# Fitting a minibinder to a mussel C1q domain-containing protein

The starting design is a 66-residue, three-helix minibinder that lies across the β-strands of its target, a C1q domain-containing protein from Mytilus.

Target sequence: MKQKRRPDRSDRSAVMFYALIKSGSVIYLNAKSTVVFESVILNIGSHYNSNDGVFVAPRKGVYLFSWTVSSAGSKYILTQLVVQNRIISNAGETDMDAVYHSASMTALCRMQKDDHAFIRTTAYGGEHAIYSYDQRPRSSFLGMLVHNEN

Starting binder: MDLSNLTKKEKLIAFAALFLNYEQSGGKPEGELDKEIFEEFEKLSKEMNISQKEALALVEALLKSN

In silico complex, binder last:
């Protein structure tokens, strides 16, 4: 009974993406620059655009985002999750004394249909750097719908 | 948290990716959100009858294929 009355899959379809920065990459970013995770592992519904690094929410709900950025040497990489021009959360500080260092953050946020979410360098400092090395977990960006609010 | 529209493989990828992010930061879940995510990962691992090590190996294999 209930199964025959459920909306079609498009109304309740899964929304999830997981993308990385390609191994061997060295990327320099100014403050407030979007981080593009161009190597897509999973992109259910194709709501994440690997060319500009932006996720567009297909419907109202609560979304979980988790991301890691990595750097090396004396370079720093400080990032923030932005949803429709609101800063939702920052990644933690990296340990610049380490040869290789990373910072991760996970956040829940409510999004409306067509809201944009992306990872951006913060306003702190000048030039940020991402170093993507073989045989270490690479910089990554995960997003998924965890509660529908229609 | 409602993940009912994800397949087992998709859930595994999501939670293994979250676990890698926590390990990459050198920390354990200490915030309220972190604890909830960790608990959901443990529940999923039990439901699928796989260890965290097995889940991480699966994700690493997927990453190397891309």
């Amino acid at each position: 009974m209930k199964q025959k009355r459920r909306p079609d899959r498009s109304d309740r379809s899964a929304v999830m993406f997981y993308a990385l920065i390609k191994s061997g990459s060295v990327i320099y970013l100014n403050a407030k620059s979007t981080v593009v995770f161009e190597s897509v592992i999973l992109n259910i519904g194709s709501h994440y655009n690997s060319n500009d690094g932006v996720f567009v929410a297909p419907r109202k709900g609560v979304y979980l985002f988790s991301w890691t950025v990595s750097s090396a040497g004396s370079k720093y990489i400080l990032t923030q999750l932005v949803v429709q021009n609101r800063i939702i959360s920052n990644a933690g500080e990296t340990d610049m004394d380490a040869v290789y260092h990373s910072a991760s953050m996970t956040a829940l946020c409510r999004m409306q249909k067509d809201d944009h979410a992306f990872i951006r360098t913060t306003a702190y400092g000048g030039e940020h750097a991402i170093y993507s090395y073989d045989q270490r977990p690479r910089s990554s960006f995960l997003g998924m719908l965890v509660h529908n609010e229609n | 948290m409602d993940l009912s529209n994800l397949t087992k493989k998709e859930k595994l990828i999501a939670f293994a990716a979250l676990f890698l992010n926590y390990e990459q930061s050198g920390g354990k879940p200490e915030g309220e959100l972190d604890k909830e995510i960790f608990e959901e990962f443990e529940k999923l691992s039990k439901e699928m009858n796989i260890s965290q090590k097995e889940a991480l190996a699966l994700v690493e294999a997927l990453l190397k294929s891309n």

The binder's N-terminal loop runs beside target Met144 and Val146, while helix 1 crosses target Met16 and Tyr18 and reaches a polar patch around Thr68. Helix 2 rests near target Leu108, and helix 3 meets target Leu20 and Ile41. Every structure and outcome here comes from computation, not measurement. Each mutant is compared with its parent, the best design up to that point.

## 1. I37H

Could I37H cost the binder some of its grip? Yes, the predicted grip loosens. In helix 2, binder Ile37 rests against target Leu64 and Thr106, but with histidine the binder cannot be placed reliably. A polar ring probably suits this largely nonpolar spot poorly. We keep Ile37.

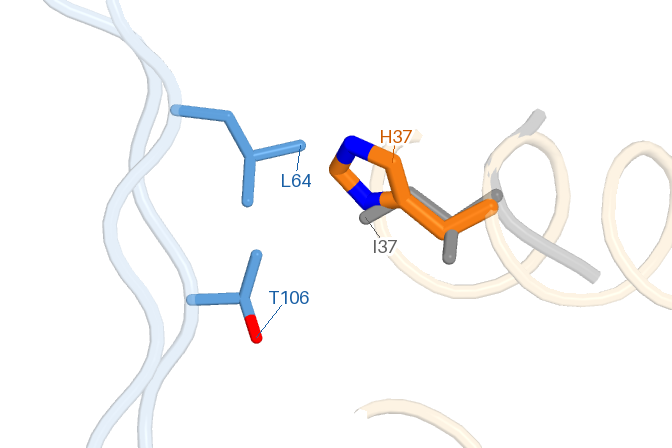
I37H is overlaid on the parent's pose near target Leu64 and Thr106, with the old side chain gray, the new one orange and target residues blue. Dashes in these pictures mark polar contacts in a single prediction; the description keeps to bonds found in a majority of the models.

## 2. L3R

Is binding preserved in the L3R mutant? No, predicted binding is reduced. Leu3, in the binder's N-terminal loop, leans on target Met144, whereas the arginine mutant has no dependable pose. A charge is likely unwelcome against this greasy surface, and leucine stays.

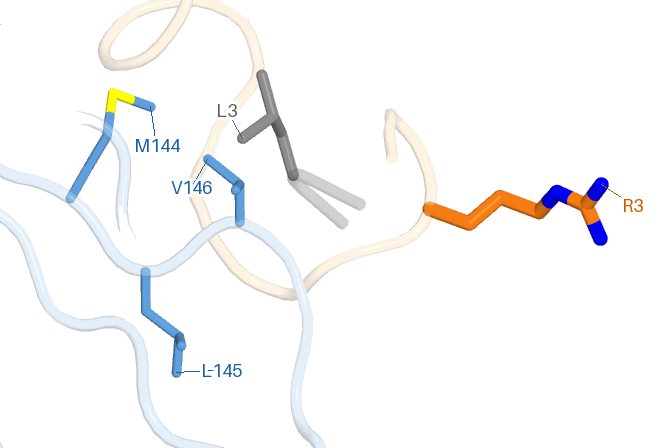
L3R is overlaid on the parent's pose beside target Met144, Leu145 and Val146.

## 3. N66H

Would N66H hurt the binder's hold? No, it is predicted to improve it. At the binder's C-terminus, Asn66 only grazes target Val40 and Ile41, while His66 settles against Ile41, perhaps because a ring offers a broader face. Elsewhere, binder Leu63 picks up target Tyr18, and helix 2 loses contact with target Ala107 and Leu64. This mutant becomes the parent.

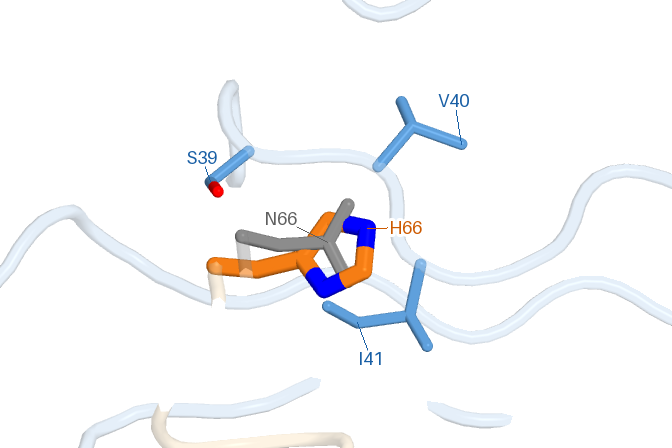
N66H is shown with target Ser39, Val40 and Ile41.

## 4. L6Y

Could L6Y loosen the grip? No, the modelled grip tightens. In the parent's N-terminal loop, Leu6 contacts target Met16. Tyr6 spreads across target Ala14, Val15, Met16 and Met144, and hydrogen-bonds to the backbone of Val15 and Leu145. The ring appears to fill nonpolar space while its hydroxyl ties into the strands. Binder Asn5 gives up target Ala14 along the way. We carry Tyr6 forward.

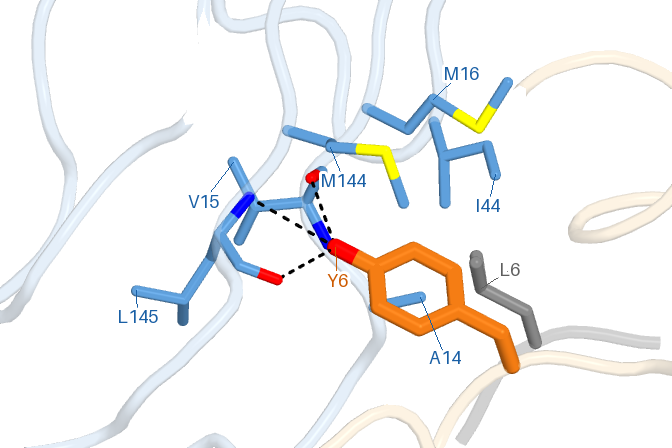
L6Y is shown among target Ala14, Val15, Met16, Met144 and Leu145.

## 5. N21V and L63M

Is binding preserved when N21V and L63M come together? No, computed binding falls. In helix 1, binder Asn21 hydrogen-bonds to target Ser66, Thr68 and Ser140, with a backbone hydrogen bond to Ser104. Valine has no polar group and merely rests on Ser104. In helix 3, binder Met63 keeps target Leu20 but drops leucine's contacts with Tyr18 and Ile41. The lost hydrogen bonds are a plausible cause, though we cannot separate the mutations. Neither is kept.

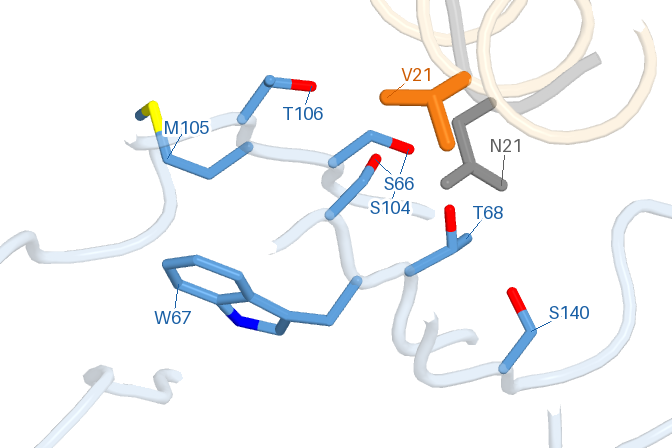
N21V is shown with target Ser66, Thr68, Ser104 and Ser140.

## 6. G27K

Would G27K weaken the hold? No, it is predicted to strengthen it greatly. Gly27, in the binder's loop after helix 1, has no consistent target contact, and Lys27 only brushes target Ser104 and Met105. Binder Gln24 even loses a backbone hydrogen bond to target Ser102. These contacts do not explain so large a gain, but Lys27 joins the parent.

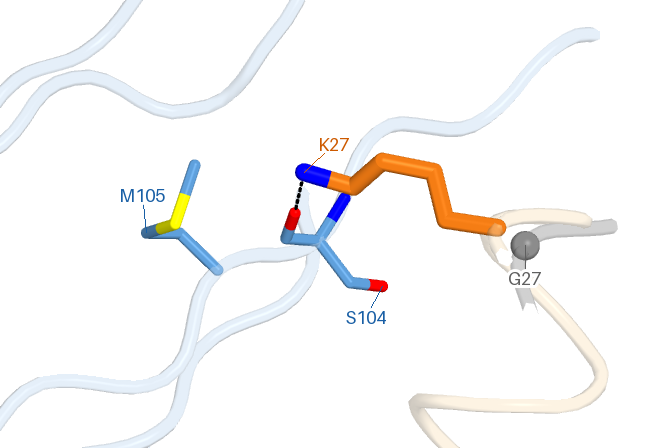
G27K is shown beside target Ser104 and Met105.

## 7. N5L

Could N5L cost some grip? Yes, the computed grip slackens. Asn5, in the binder's N-terminal loop, lies against target Arg12 and hydrogen-bonds to its backbone. Leu5 touches target Arg12, Ala14 and Leu145, but its side chain cannot make that bond. The bond seems worth more than the extra packing, even with binder Gln24 now bonding to target Ser70. Asn5 stays.

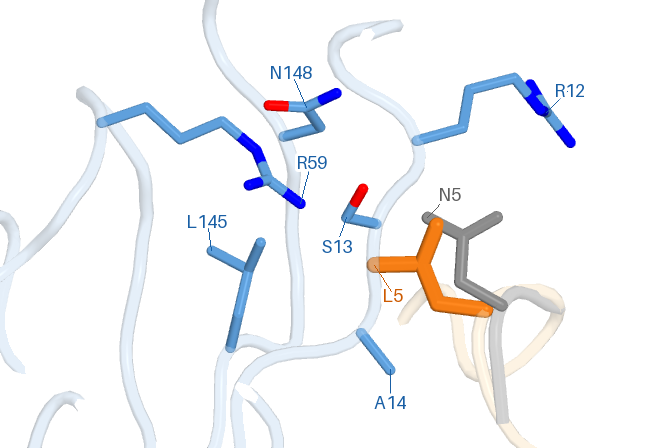
N5L is shown with target Arg12, Ala14 and Leu145.

## 8. K9E and L63I

Does binding survive K9E together with L63I? It survives and, in the prediction, improves. Neither lysine nor glutamate at binder position 9, in helix 1, contacts the target consistently. Binder Leu63 touches target Tyr18, Leu20 and Ile41 and has a backbone hydrogen bond to Arg138, while Ile63 sits against Leu20 and Arg138. Binder Leu33 and His66 also shed contacts. The gain has no evident structural explanation, and neither mutation can claim it alone. Both go forward.

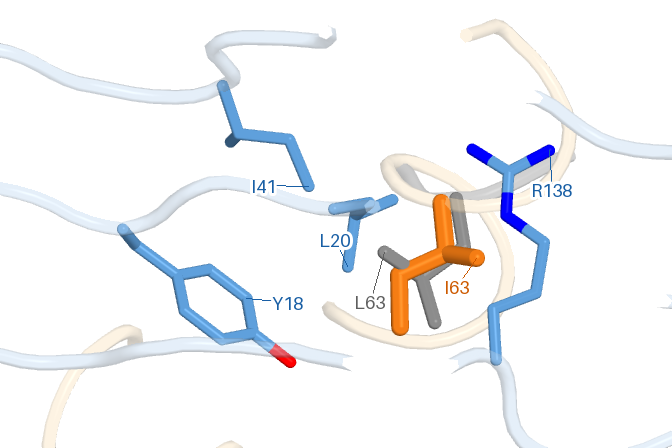
L63I is shown with target Tyr18, Leu20, Ile41 and Arg138.

## 9. L33V

Would L33V hurt the grip? Yes, it is expected to weaken binding sharply. Binder Leu33, in helix 2, meets target Leu108, and so does Val33. Elsewhere, binder Gln24 loses target Thr68 while binder Ile63 gains target Tyr18. Such modest shifts hardly account for the drop, although valine's shorter reach and poorer fit in helices may contribute. We retain Leu33.

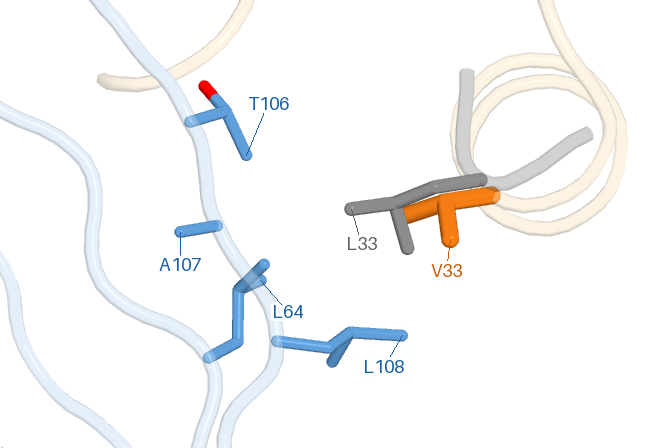
L33V is shown near target Leu64, Thr106 and Leu108.

## 10. Y6W

Could Y6W cost the binder some of its hold? Yes, the predicted hold loosens greatly. Binder Tyr6 nestles between target Met16 and Met144 and bonds to the backbone of Val15 and Leu145. With tryptophan, no trustworthy pose emerges. The larger ring probably fits poorly, and it lacks the hydroxyl. Tyr6 remains.

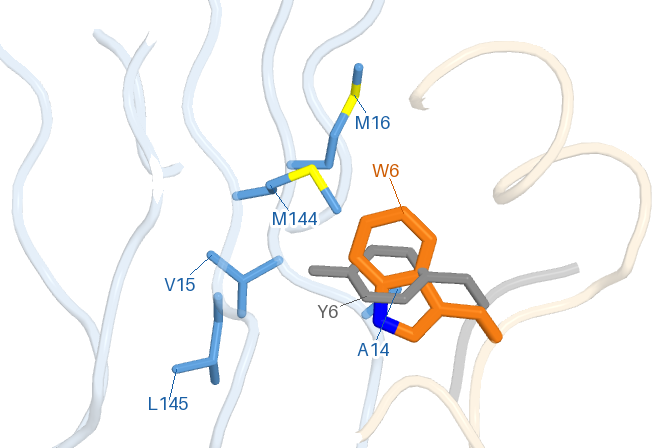
Y6W is shown among target Val15, Met16, Met144 and Leu145.

## 11. Y6V

Is binding preserved with Y6V? No, modelled binding is much reduced. Binder Val6 only skims target Ala14, Met16 and Ile44, without tyrosine's hydrogen bonds. Its neighbors let go too: binder Asp2 and Leu3 lose their links to target Val146, and binder Asn5 its bond to target Arg12. New helix 1 contacts with target Leu42 and Thr106 do not compensate. Tyrosine seems to anchor the whole loop, and we keep it.

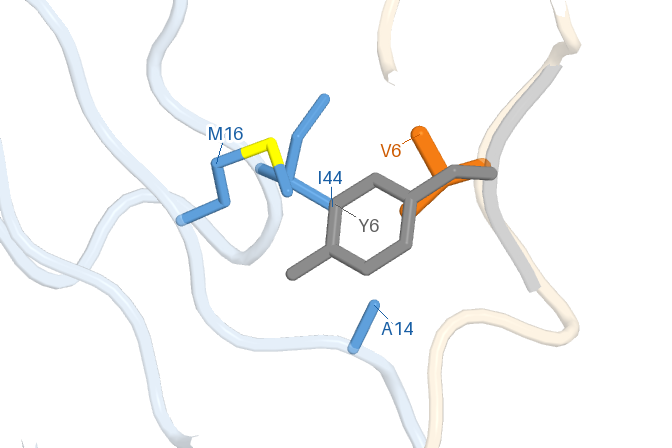
Y6V is shown near target Ala14, Met16 and Ile44, with the parent overlaid on the mutant's pose.

## 12. L3H

Would L3H harm the grip? Yes, it is predicted to weaken it severely. In the current parent, Leu3 rests on target Val146, whereas His3 finds no lasting partner. Binder Tyr6 also slips from target Val15, and binder Gln24 from target Thr68. Histidine appears a poor substitute for an aliphatic side chain here, and the parent stands.

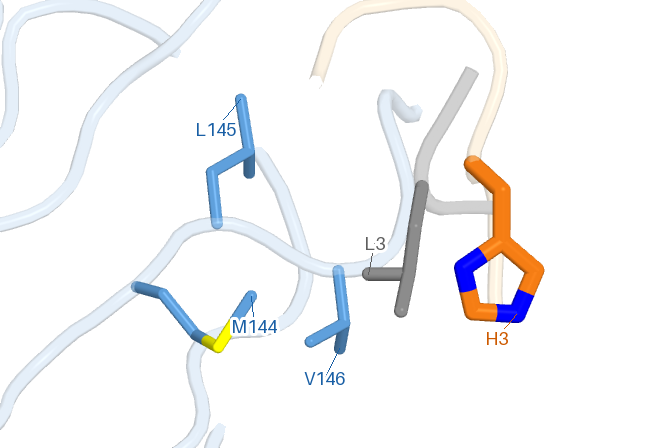
L3H is shown beside target Met144, Leu145 and Val146.

## 13. L3A

Could L3A loosen the hold? Yes, the computed hold is far weaker. Binder Ala3 loses leucine's contact with target Val146, with no other contact changing. Alanine is nonpolar but short, so together with arginine and histidine it suggests that this position needs both greasiness and reach. Leu3 stays.

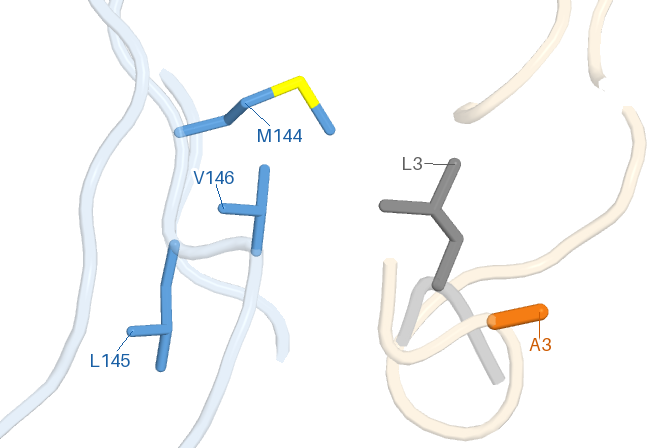
L3A is shown with target Met144, Leu145 and Val146.

## 14. L20F

Is binding maintained in the L20F mutant? No, predicted binding declines. The binder's own Leu20, in helix 1, makes only glancing contact with target Tyr18, and phenylalanine does no more. The contacts leave this loss unexplained, and we keep leucine.

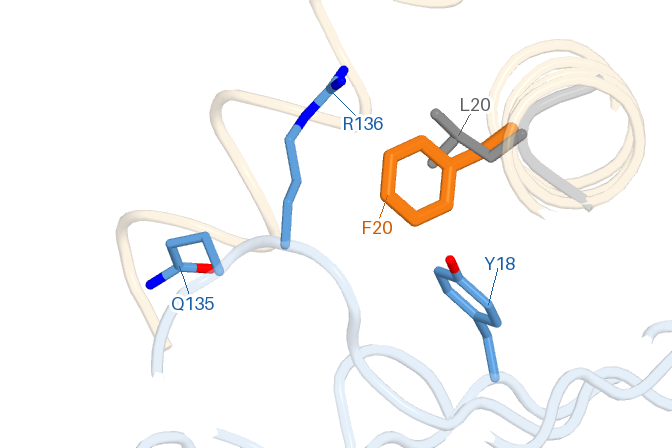
L20F is shown near target Tyr18, Gln135 and Arg136.

## 15. L18M

Would L18M hurt the grip? No, predicted binding holds about steady. Binder Leu18, in helix 1, contacts target Leu64 and Leu142, and Met18 trades Leu142 for Ser66. Binder Tyr22 and Gln24 gain hydrogen bonds to target Thr106 and Ser70, respectively, while binder Gln24 and Ser25 lose some packing. The changes seem to cancel, and the parent keeps Leu18.

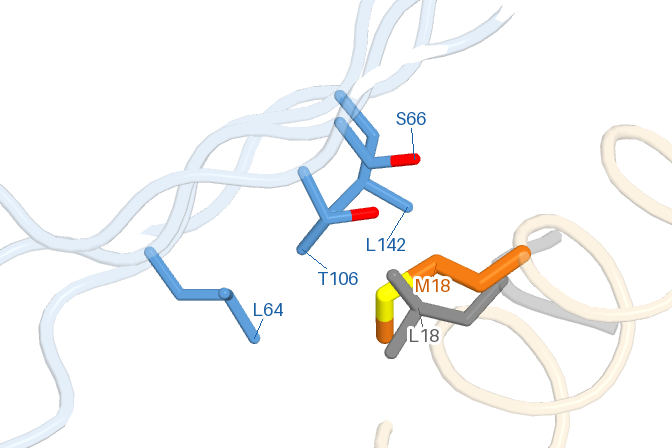
L18M is shown with target Leu64, Ser66, Thr106 and Leu142.

## 16. V59F and I63D

Could V59F with I63D cost some grip? Yes, the modelled grip loosens drastically. In helix 3, binder Phe59 presses on target Tyr18, which valine scarcely reaches. Binder Asp63 forms a salt bridge with target Arg138 but gives up isoleucine's packing against target Leu20. Binder Tyr6, Gln24 and Ile37 lose contacts as well. A charge beside a nonpolar patch may be costly, or the bulky ring may shift the binder; we cannot tell which. Neither is kept.

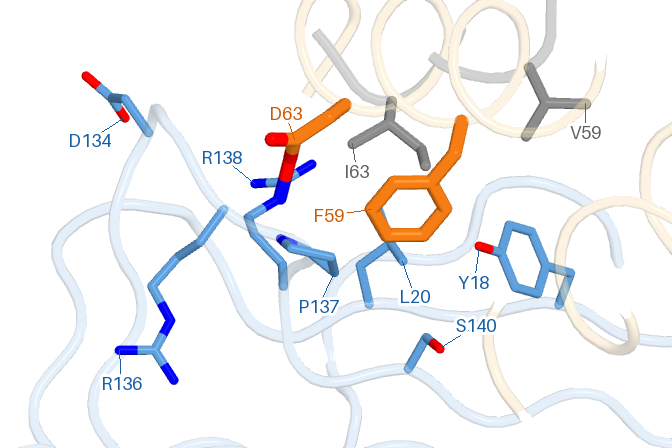
V59F and I63D are shown with target Tyr18, Leu20 and Arg138.

## What this target wants

The best design is mutant 8, which carries L6Y, K9E, G27K, L63I and N66H. It is predicted to bind far better than the start, with a confidently modelled interface.

Final binder: MDLSNYTKEEKLIAFAALFLNYEQSGKKPEGELDKEIFEEFEKLSKEMNISQKEALALVEALIKSH

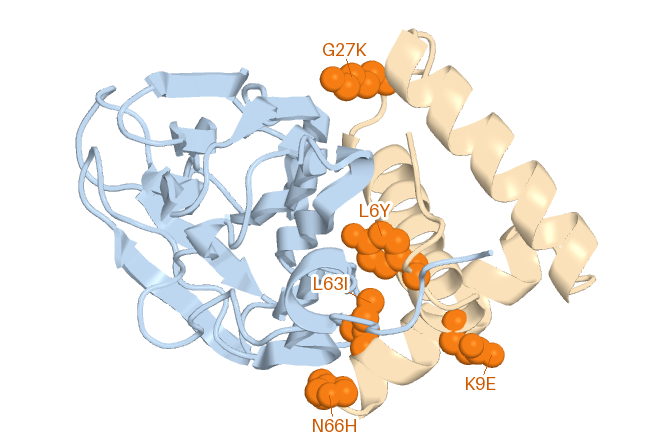
The final complex shows the target in pale blue and the binder in pale orange, with mutated side chains as orange spheres.

The predictions favor a firmly attached N-terminal loop: Tyr6 for its ring and hydroxyl, Leu3 for its nonpolar reach to target Val146, and Asn5 for its bond to the target backbone. In helix 1, they accept leucine or methionine at 18 and appear to favor polar Asn21 facing the target's serines and threonine, though that position is changed only in a pair.

Farther along the binder, they favor aliphatic Leu33 and Ile37 against target Leu108 and Leu64, and His66 against target Ile41. Lys27 and the Glu9–Ile63 pair also help, for reasons the contacts do not reveal.

The predictions argue against polar or tiny side chains at binder position 3, tryptophan or valine at 6, phenylalanine at 20, valine at 33, histidine at 37, and Phe59 combined with Asp63. They also discourage trading an established hydrogen bond for extra nonpolar contact.